# Substitutions in a minibinder against a Curtobacterium DUF3168 protein

The target is a DUF3168 domain-containing protein from Curtobacterium.

Target sequence: MTPDSPVSQLITAIAELLDAAGVGVWSTTGTYSPDDVVIFRGTERPVDNAQIILNWVDTDQHPEITQGTGILQVAMKGTASNPGSVDDIGYAVFAALHGLTDQPAGSAVIVQCLRRNSVPMGQDDKLRKERADQFDVDVEWSPTSHRP

Starting binder sequence: GYEKFQPSVNDYRGSVFLAYKIKDEEDAKEVVKDIKKELKKHPYYVVNALVKAEDPELSKKLIEKMKKEVKDYKMAESEGPNMVFVISKNKNN

A model of the two together, with the target as the first chain:
């Protein structure tokens, strides 16, 4: 298996934090109960479950030391049966991630994680409400050849 | 047309979050124009944009158009149907 990059490890660690906090289910096997709020990386899946979709964008990387920043984008989709579910999921995500400091995350450390913005995004064609949050994340990365 | 959701402005953090849904290439063109307009409206803020596309093949086209149209800005992006752009003043200009 190709080793996971530090960014992949970071995203997995965040997914695991959300799972441990009871916000959603992160499963490497893809097995979910119908009532699970399911955490995916990258893009939403064609399932009826409520979903949390994690994406990461590096924004600034110091050229000489192991410090950088990025944006964690959290897209959320609720259930058709409960129009308020996406807002409940959104608060649970906020409560779990906003204010994290010095949190180990794979080979990196989340120095600080703060929600920058939160936006309702209407609903999909199955009447499931959508929401997206963005977190500003300061990260201490592992050394590399040109950043010892 | 494209859908645009109410922008989220955080004056404390100096950021603007923009969210769009697009269906086709014309929507993508119009979203790029709107992002440029928002960059001018908020010249000292970081503009963060999420663009959801029904057609995942739009991702590459939108990213290339964004690179051309905002070349004087620092931009980071992700590819996929849920495209993420983070755009700010180029600190080297």
């Amino acid at each position: 298996m190709t080793p996971d990059s530090p960014v992949s490890q970071l995203i997995t660690a965040i997914a695991e934090l959300l799972d441990a906090a009871g916000v959603g289910v992160w499963s490497t096997t893809g097995t979910y109960s119908p009532d699970d709020v399911v955490i995916f990386r990258g893009t939403e899946r064609p399932v009826d479950n409520a979903q949390i979709i994690l994406n990461w964008v590096d924004t600034d990387q110091h050229p000489e030391i192991t410090q950088g920043t990025g944006i964690l984008q959290v897209a959320m989709k609720g259930t058709a049966s409960n129009p308020g579910s996406v807002d409940d999921i959104g608060y649970a995500v906020f409560a779990a991630l906003h204010g994290l400091t010095d949190q180990p995350a794979g080979s990196a450390v989340i120095v600080q994680c703060l929600r920058r913005n939160s936006v309702p995004m209407g609903q999909d064609d199955k009447l499931r409400k959508e929401r997206a949050d963005q977190f500003d994340v300061d990260v201490e990365w592992s050394p590399t050849s040109h950043r010892p | 047309g494209y859908e645009k959701f109410q922008p989220s402005v955080n004056d404390y953090r100096g950021s603007v979050f923009l969210a769009y849904k697009i269906k086709d290439e014309e929507d993508a063109k119009e979203v790029v124009k709107d992002i440029k307009k928002e960059l001018k409206k908020h010249p000292y803020y970081v503009v963060n944009a999420l663009v959801k596309a029904e057609d995942p093949e739009l991702s590459k086209k939108l990213i290339e158009k964004m690179k051309k149209e905002v070349k004087d800005y620092k931009m980071a992006e992700s590819e996929g149907p849920n495209m993420v752009f983070v755009i700010s003043k180029n600190k080297n200009n």

Every structure and outcome below is a computed prediction; nothing has been measured.

## 1. R13D+G14K+N82F

Binder R13 pairs with target D136 but lies near the like-charged target R116. Binder G14 has no lasting contact, and N82 only grazes the surface around target T43.

Following these substitutions, the target is predicted to be bound better. This mutant becomes the incumbent, the design on which further mutants are built until one surpasses it.

D13 forms a salt bridge with target R116, F82 rests against target A75 and M121, and K14 stays free. The binder shifts, separating its S8 from target N117. Relieved repulsion and added hydrophobic burial may both contribute.

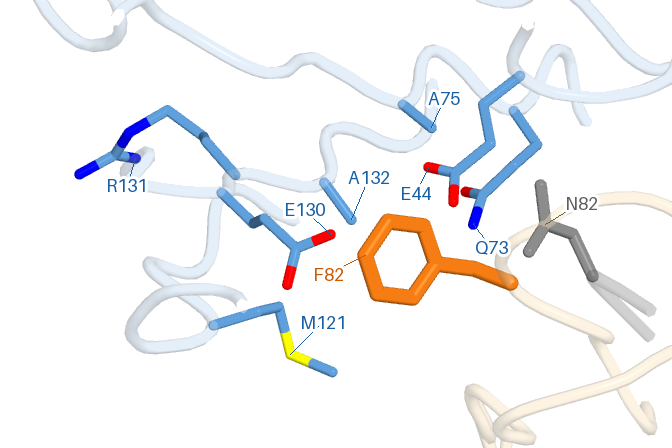
N82F, with the old side chain in gray, the new in orange, and target residues including A75 and M121 in blue. These views use one predicted model apiece and draw its polar contacts as dashes; the text goes by what most predictions agree on, which may be fewer bonds.

## 2. F5N+D13W+L50F

Binder F5, in a loop, and L50, in strand 3, both touch target M121, while D13 pairs with target R116.

The modelled complex is far less tight than the incumbent's.

N5 hydrogen-bonds to the target P120 backbone, W13 lies against target L114 and R116, and F50 meets target A132 and Q134. Withdrawing two hydrophobic partners from M121 may be costly, though no substitution is tested alone.

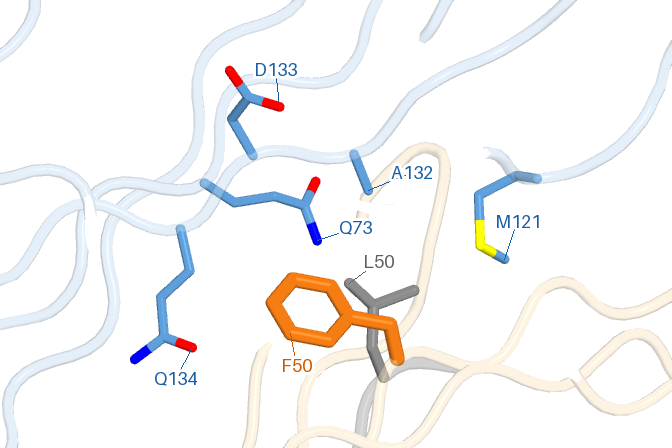
L50F beside target M121, A132 and Q134.

## 3. A19V+K74F

Binder A19, in strand 2, sits against target M121; K74, in strand 4, has no steady partner.

Relative to the incumbent, this pair seems to strongly disfavor complex formation in the model.

No reliable binding arrangement emerges. Branched valine might crowd M121, but there are no contacts to confirm this.

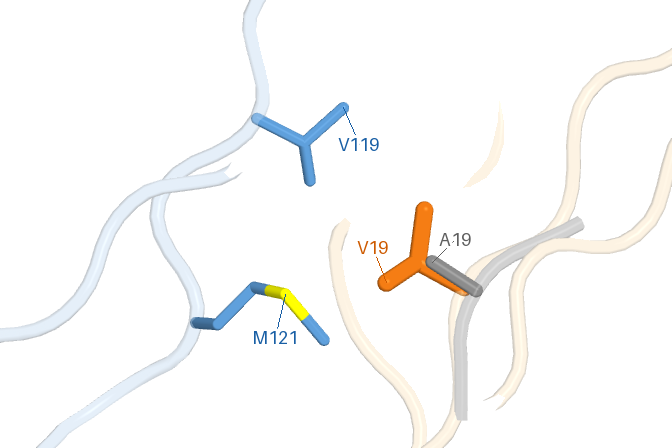
A19V beside target V119 and M121.

## 4. F17L+K74R+F82Y

Binder F17, in strand 2, covers target N117 and V119. K74 is unengaged, and F82, in strand 5, touches target A75 and M121.

With these substitutions, the target is expected to be bound worse than by the incumbent.

L17 keeps the same partners, R74 pairs with target D60, and Y82 adds target Q73 and A132. Binder D13 loses its salt bridge. The smaller leucine may cover the target less well, but the cause is unresolved.

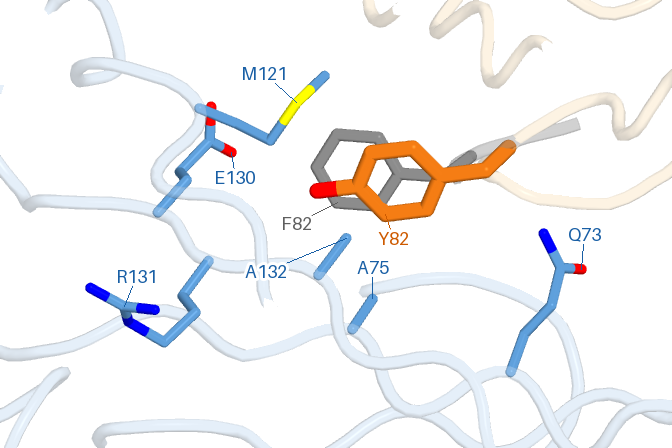
F82Y among target Q73, A75, M121 and A132.

## 5. Y20N+K52G

Binder Y20 only brushes target M121. K52, in strand 3, forms salt bridges with target E44 and E130, near target K77.

This complex is predicted to be much weaker than the incumbent's.

The binder cannot be placed with confidence. Glycine removes the bridging charge, and either substitution could destabilize the binder's strands.

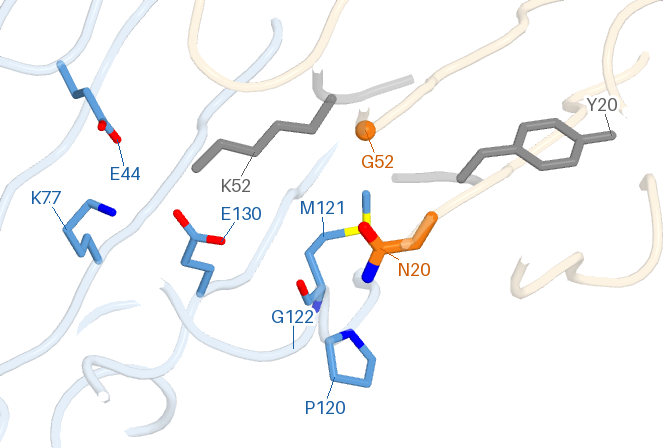
Y20N+K52G with target E44, K77, M121 and E130.

## 6. Y20Q+K52R+E77M

Binder Y20, skimming target M121, and K52, bridging target E44 and E130, change again. Binder E77, in strand 4, has no regular contact.

Compared with the incumbent, the trio appears to greatly hinder complex formation in the prediction.

Placement is again uncertain. Arginine preserves the charge, so lysine's shape may matter, or Y20 may support the binder's fold.

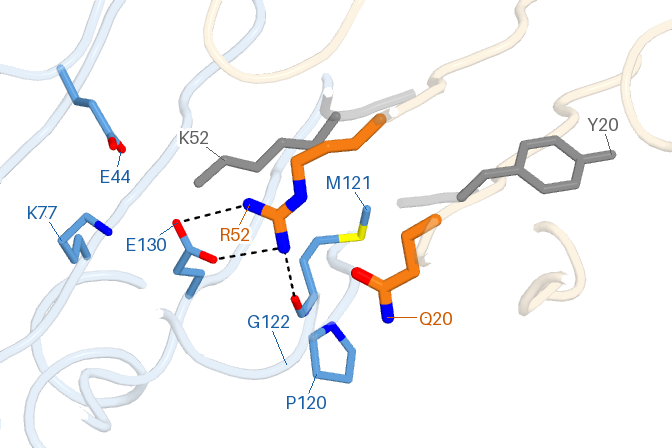
Y20Q+K52R with target E44, K77, M121 and E130.

## 7. F5I+Q6M

Binder F5 touches target M121, and its loop neighbor Q6 touches target V119 and P120.

After both changes, the target is predicted to be bound about as well as by the incumbent, which stays.

I5 retains M121 and M6 retains P120, suggesting a tolerant loop. Binder K21 and K52 each lose a salt bridge, perhaps offset by one between binder K74 and target D60.

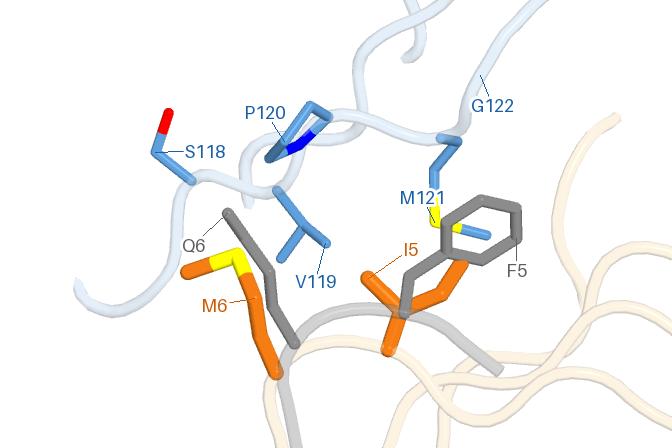
F5I+Q6M along target V119, P120 and M121.

## 8. Q6F+D13N+F17M

Binder Q6 meets target V119 and P120, D13 pairs with target R116, and F17 covers target N117 and V119.

The computed complex holds less tightly than the incumbent's.

F6 keeps V119, N13 disengages, and M17 touches target N117 and Q134. Both mutants that have replaced F17 fare worse, hinting that its ring is useful.

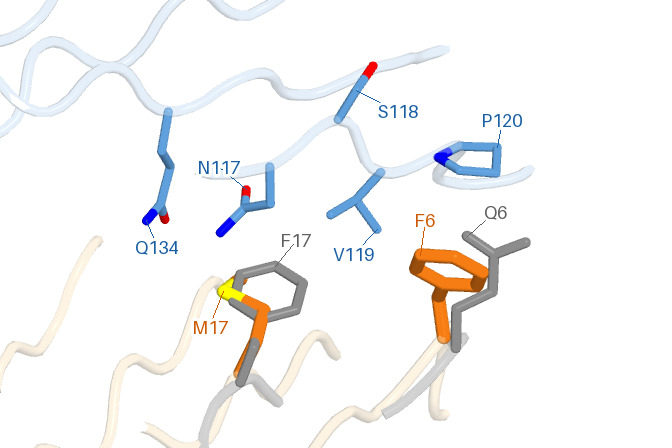
Q6F+F17M near target N117, V119, P120 and Q134.

## 9. F5Y+A19Y

Binder F5 and A19 both lean on target M121.

Against the incumbent, the two tyrosines are predicted to disfavor complex formation.

Y5 stays on M121. Y19 spreads over target N117, V119 and M121, hydrogen-bonding to N117, while binder F17 leaves V119. The bulk at position 19 plausibly disturbs neighboring packing.

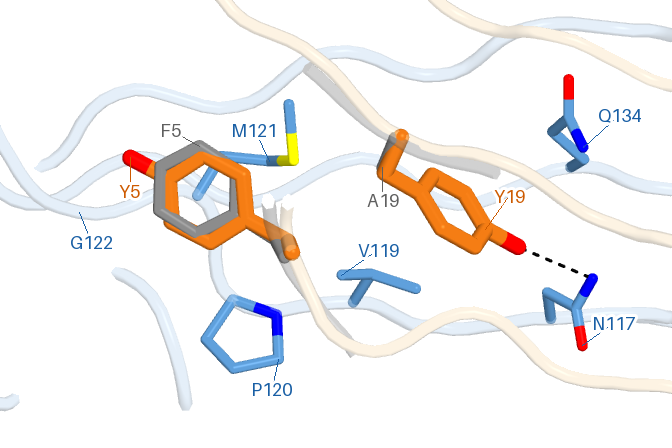
F5Y+A19Y near target N117, V119 and M121.

## 10. A19K+E79D

Binder A19 contacts target M121, while loop residue E79 scarcely reaches target N55.

Following this pair, the target is expected to be bound far worse than by the incumbent.

The model finds no dependable pose. A long, charged lysine probably suits the hydrophobic site by M121 poorly.

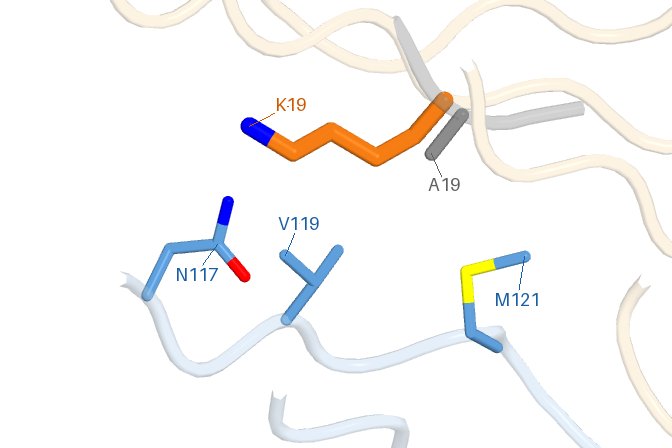
A19K facing target N117, V119 and M121.

## 11. F5H+D13L

Binder F5 lies on target M121, and D13 pairs with target R116.

The modelled complex is about as tight as the incumbent's, so neither substitution is kept.

H5 moves onto target V119 and P120, hydrogen-bonding to the latter's backbone. L13 still touches R116, which suggests that the salt bridge there is dispensable.

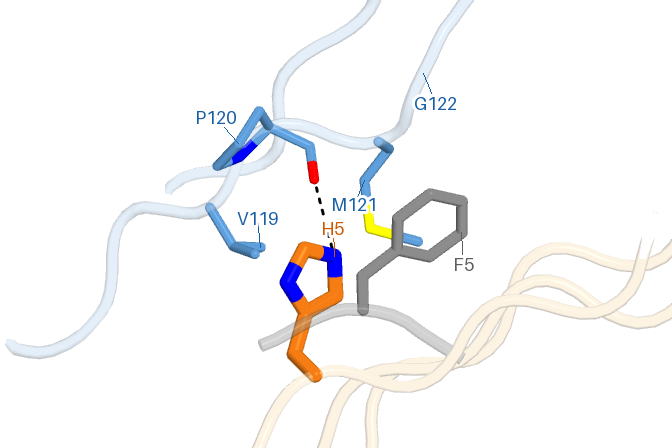
F5H beside target V119, P120 and M121.

## 12. F5L+A19M

Binder F5 and A19 again start out against target M121.

Relative to the incumbent, these substitutions seem to work against complex formation in the model.

Both new residues touch M121, and M19 adds target V119, but binder Q6, D13 and V84 lose interactions. As with the other replacements of A19, excess size is a likely problem.

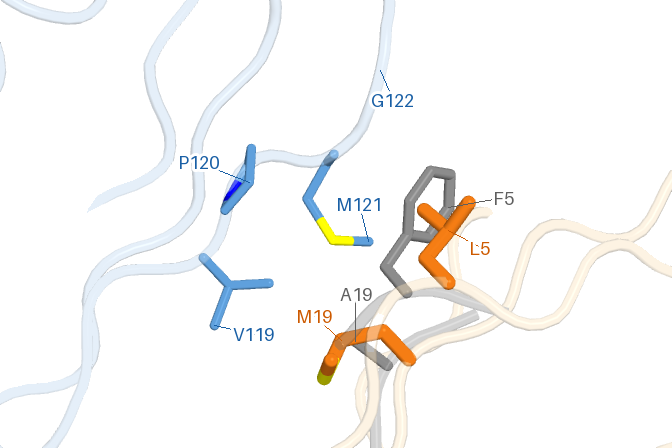
F5L+A19M around target V119 and M121.

## 13. Y2F+Q6G+L50S

Binder Y2 has no stable contact, Q6 touches target V119 and P120, and L50 touches target M121.

With all three replaced, predicted binding roughly matches that of the incumbent, which is retained.

F2 and G6 make no lasting contact, while S50 hydrogen-bonds to target Q134. That bond may compensate for the lost packing.

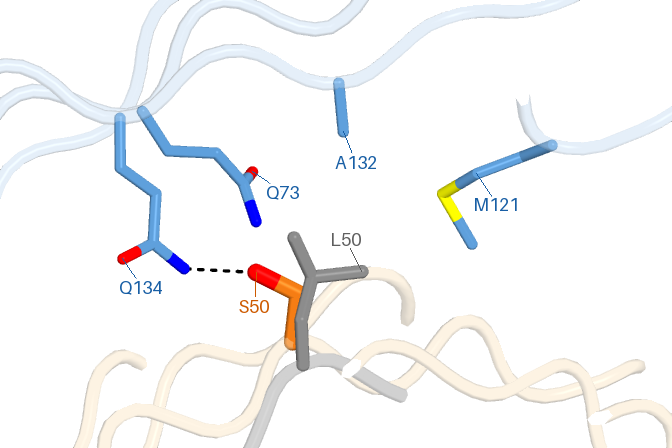
L50S near target M121 and Q134.

## 14. Y20Q+K21G

Binder Y20 grazes target M121. K21, in strand 2, lies along M121, hydrogen-bonds to the target backbone at M121 and Q123, and pairs with target E130.

The resulting complex is predicted to be far looser than the incumbent's.

No trustworthy pose appears. Losing the lysine's network is a plausible cause, but every mutant lacking Y20 also fares badly.

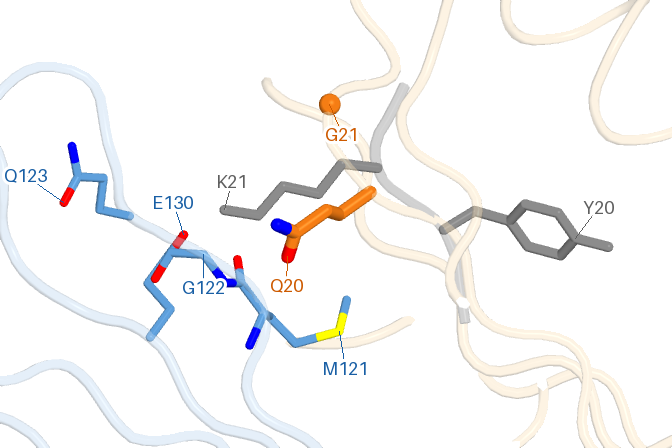
Y20Q+K21G laid onto the incumbent's pose, with target M121, Q123 and E130.

## 15. L50T+P81E

Binder L50 touches target M121, and loop residue P81 rests on target T43.

Compared with the incumbent, the pair is predicted to favor complex formation, and this mutant takes over.

T50 both keeps M121 and hydrogen-bonds to target Q134. E81 stays on T43, near the like-charged target E44, and binder K74 pairs with target D60. Threonine's combination of methyl and hydroxyl groups may help, though its effect is not isolated.

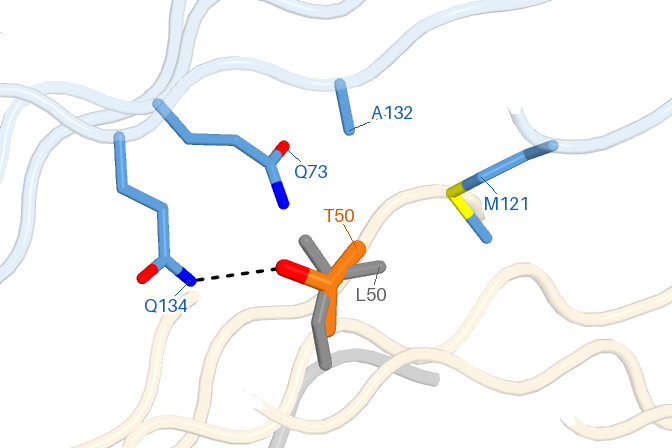
L50T near target M121 and Q134.

## 16. F5Y+E81H+V84L

Binder F5 touches target M121, E81 sits by target T43 and E44, and V84, in strand 5, touches target V57.

Following these substitutions, the target is expected to be bound better, making this mutant the incumbent.

Y5 keeps M121, H81 hydrogen-bonds to T43 and lies against E44, and L84 spans target V57, I71 and Q73. Less repulsion at position 81 and fuller packing could both help, although binder E54 now approaches E44.

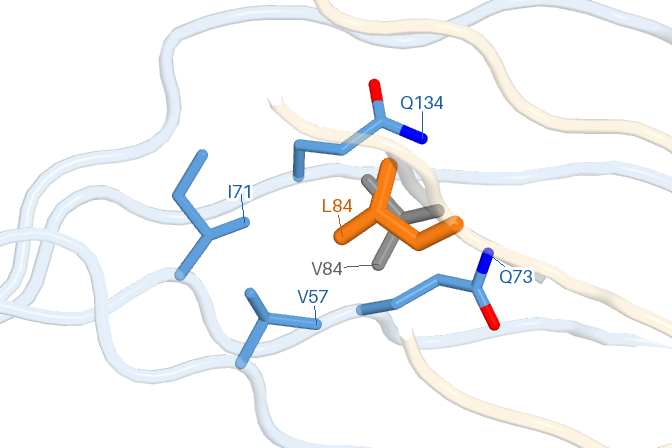
V84L among target V57, I71 and Q73.

## 17. E38N+H81E

Binder E38, in helix 1, has no steady target partner; H81 engages target T43 and E44.

The computed complex is less tight than the incumbent's, so both substitutions are dropped.

N38 stays uninvolved. E81 gives up the hydrogen bond and puts a negative charge beside E44, the likeliest reason for the decline.

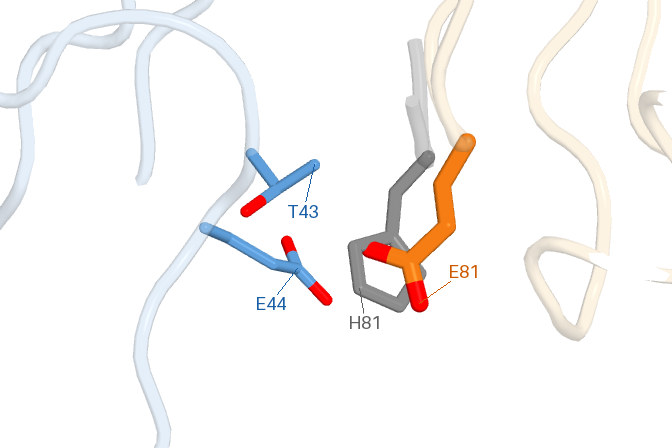
H81E beside target T43 and E44.

## The resulting design

Mutant 16 is the best overall and is predicted to bind far better than the starting design. It carries F5Y+R13D+G14K+L50T+P81H+N82F+V84L.

Final binder sequence: GYEKYQPSVNDYDKSVFLAYKIKDEEDAKEVVKDIKKELKKHPYYVVNATVKAEDPELSKKLIEKMKKEVKDYKMAESEGHFMLFVISKNKNN

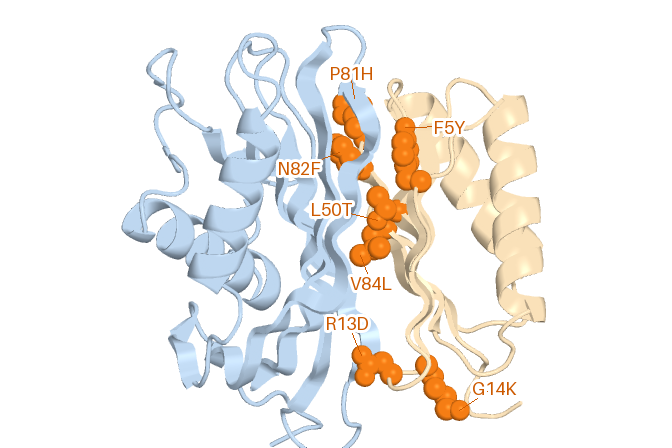
The final complex, with the target in pale blue, the binder in pale orange, and side chains that differ from the start as orange spheres.

## What this target wants

The predictions favor surrounding target M121 with binder residues Y5, A19, K21, T50 and F82. Position 5 tolerates some variety, whereas 19 does best as alanine, 50 suits a small side chain that also hydrogen-bonds to target Q134, and 82 suits an aromatic ring. Binder F17 extends the packing toward target N117, while binder L84 and V86 cover target V57 and I71.

Around this core, the model favors binder lysines at 21, 52 and 74, facing target E130, E44 and D60, and an uncharged hydrogen-bonding residue at 81.

Because substitutions always come in groups here, individual preferences remain inferences. The predictions argue against enlarging binder A19, placing a bulky ring at 50, replacing F17, disturbing Y20 together with K21 or K52, and trading H81 for an acidic residue.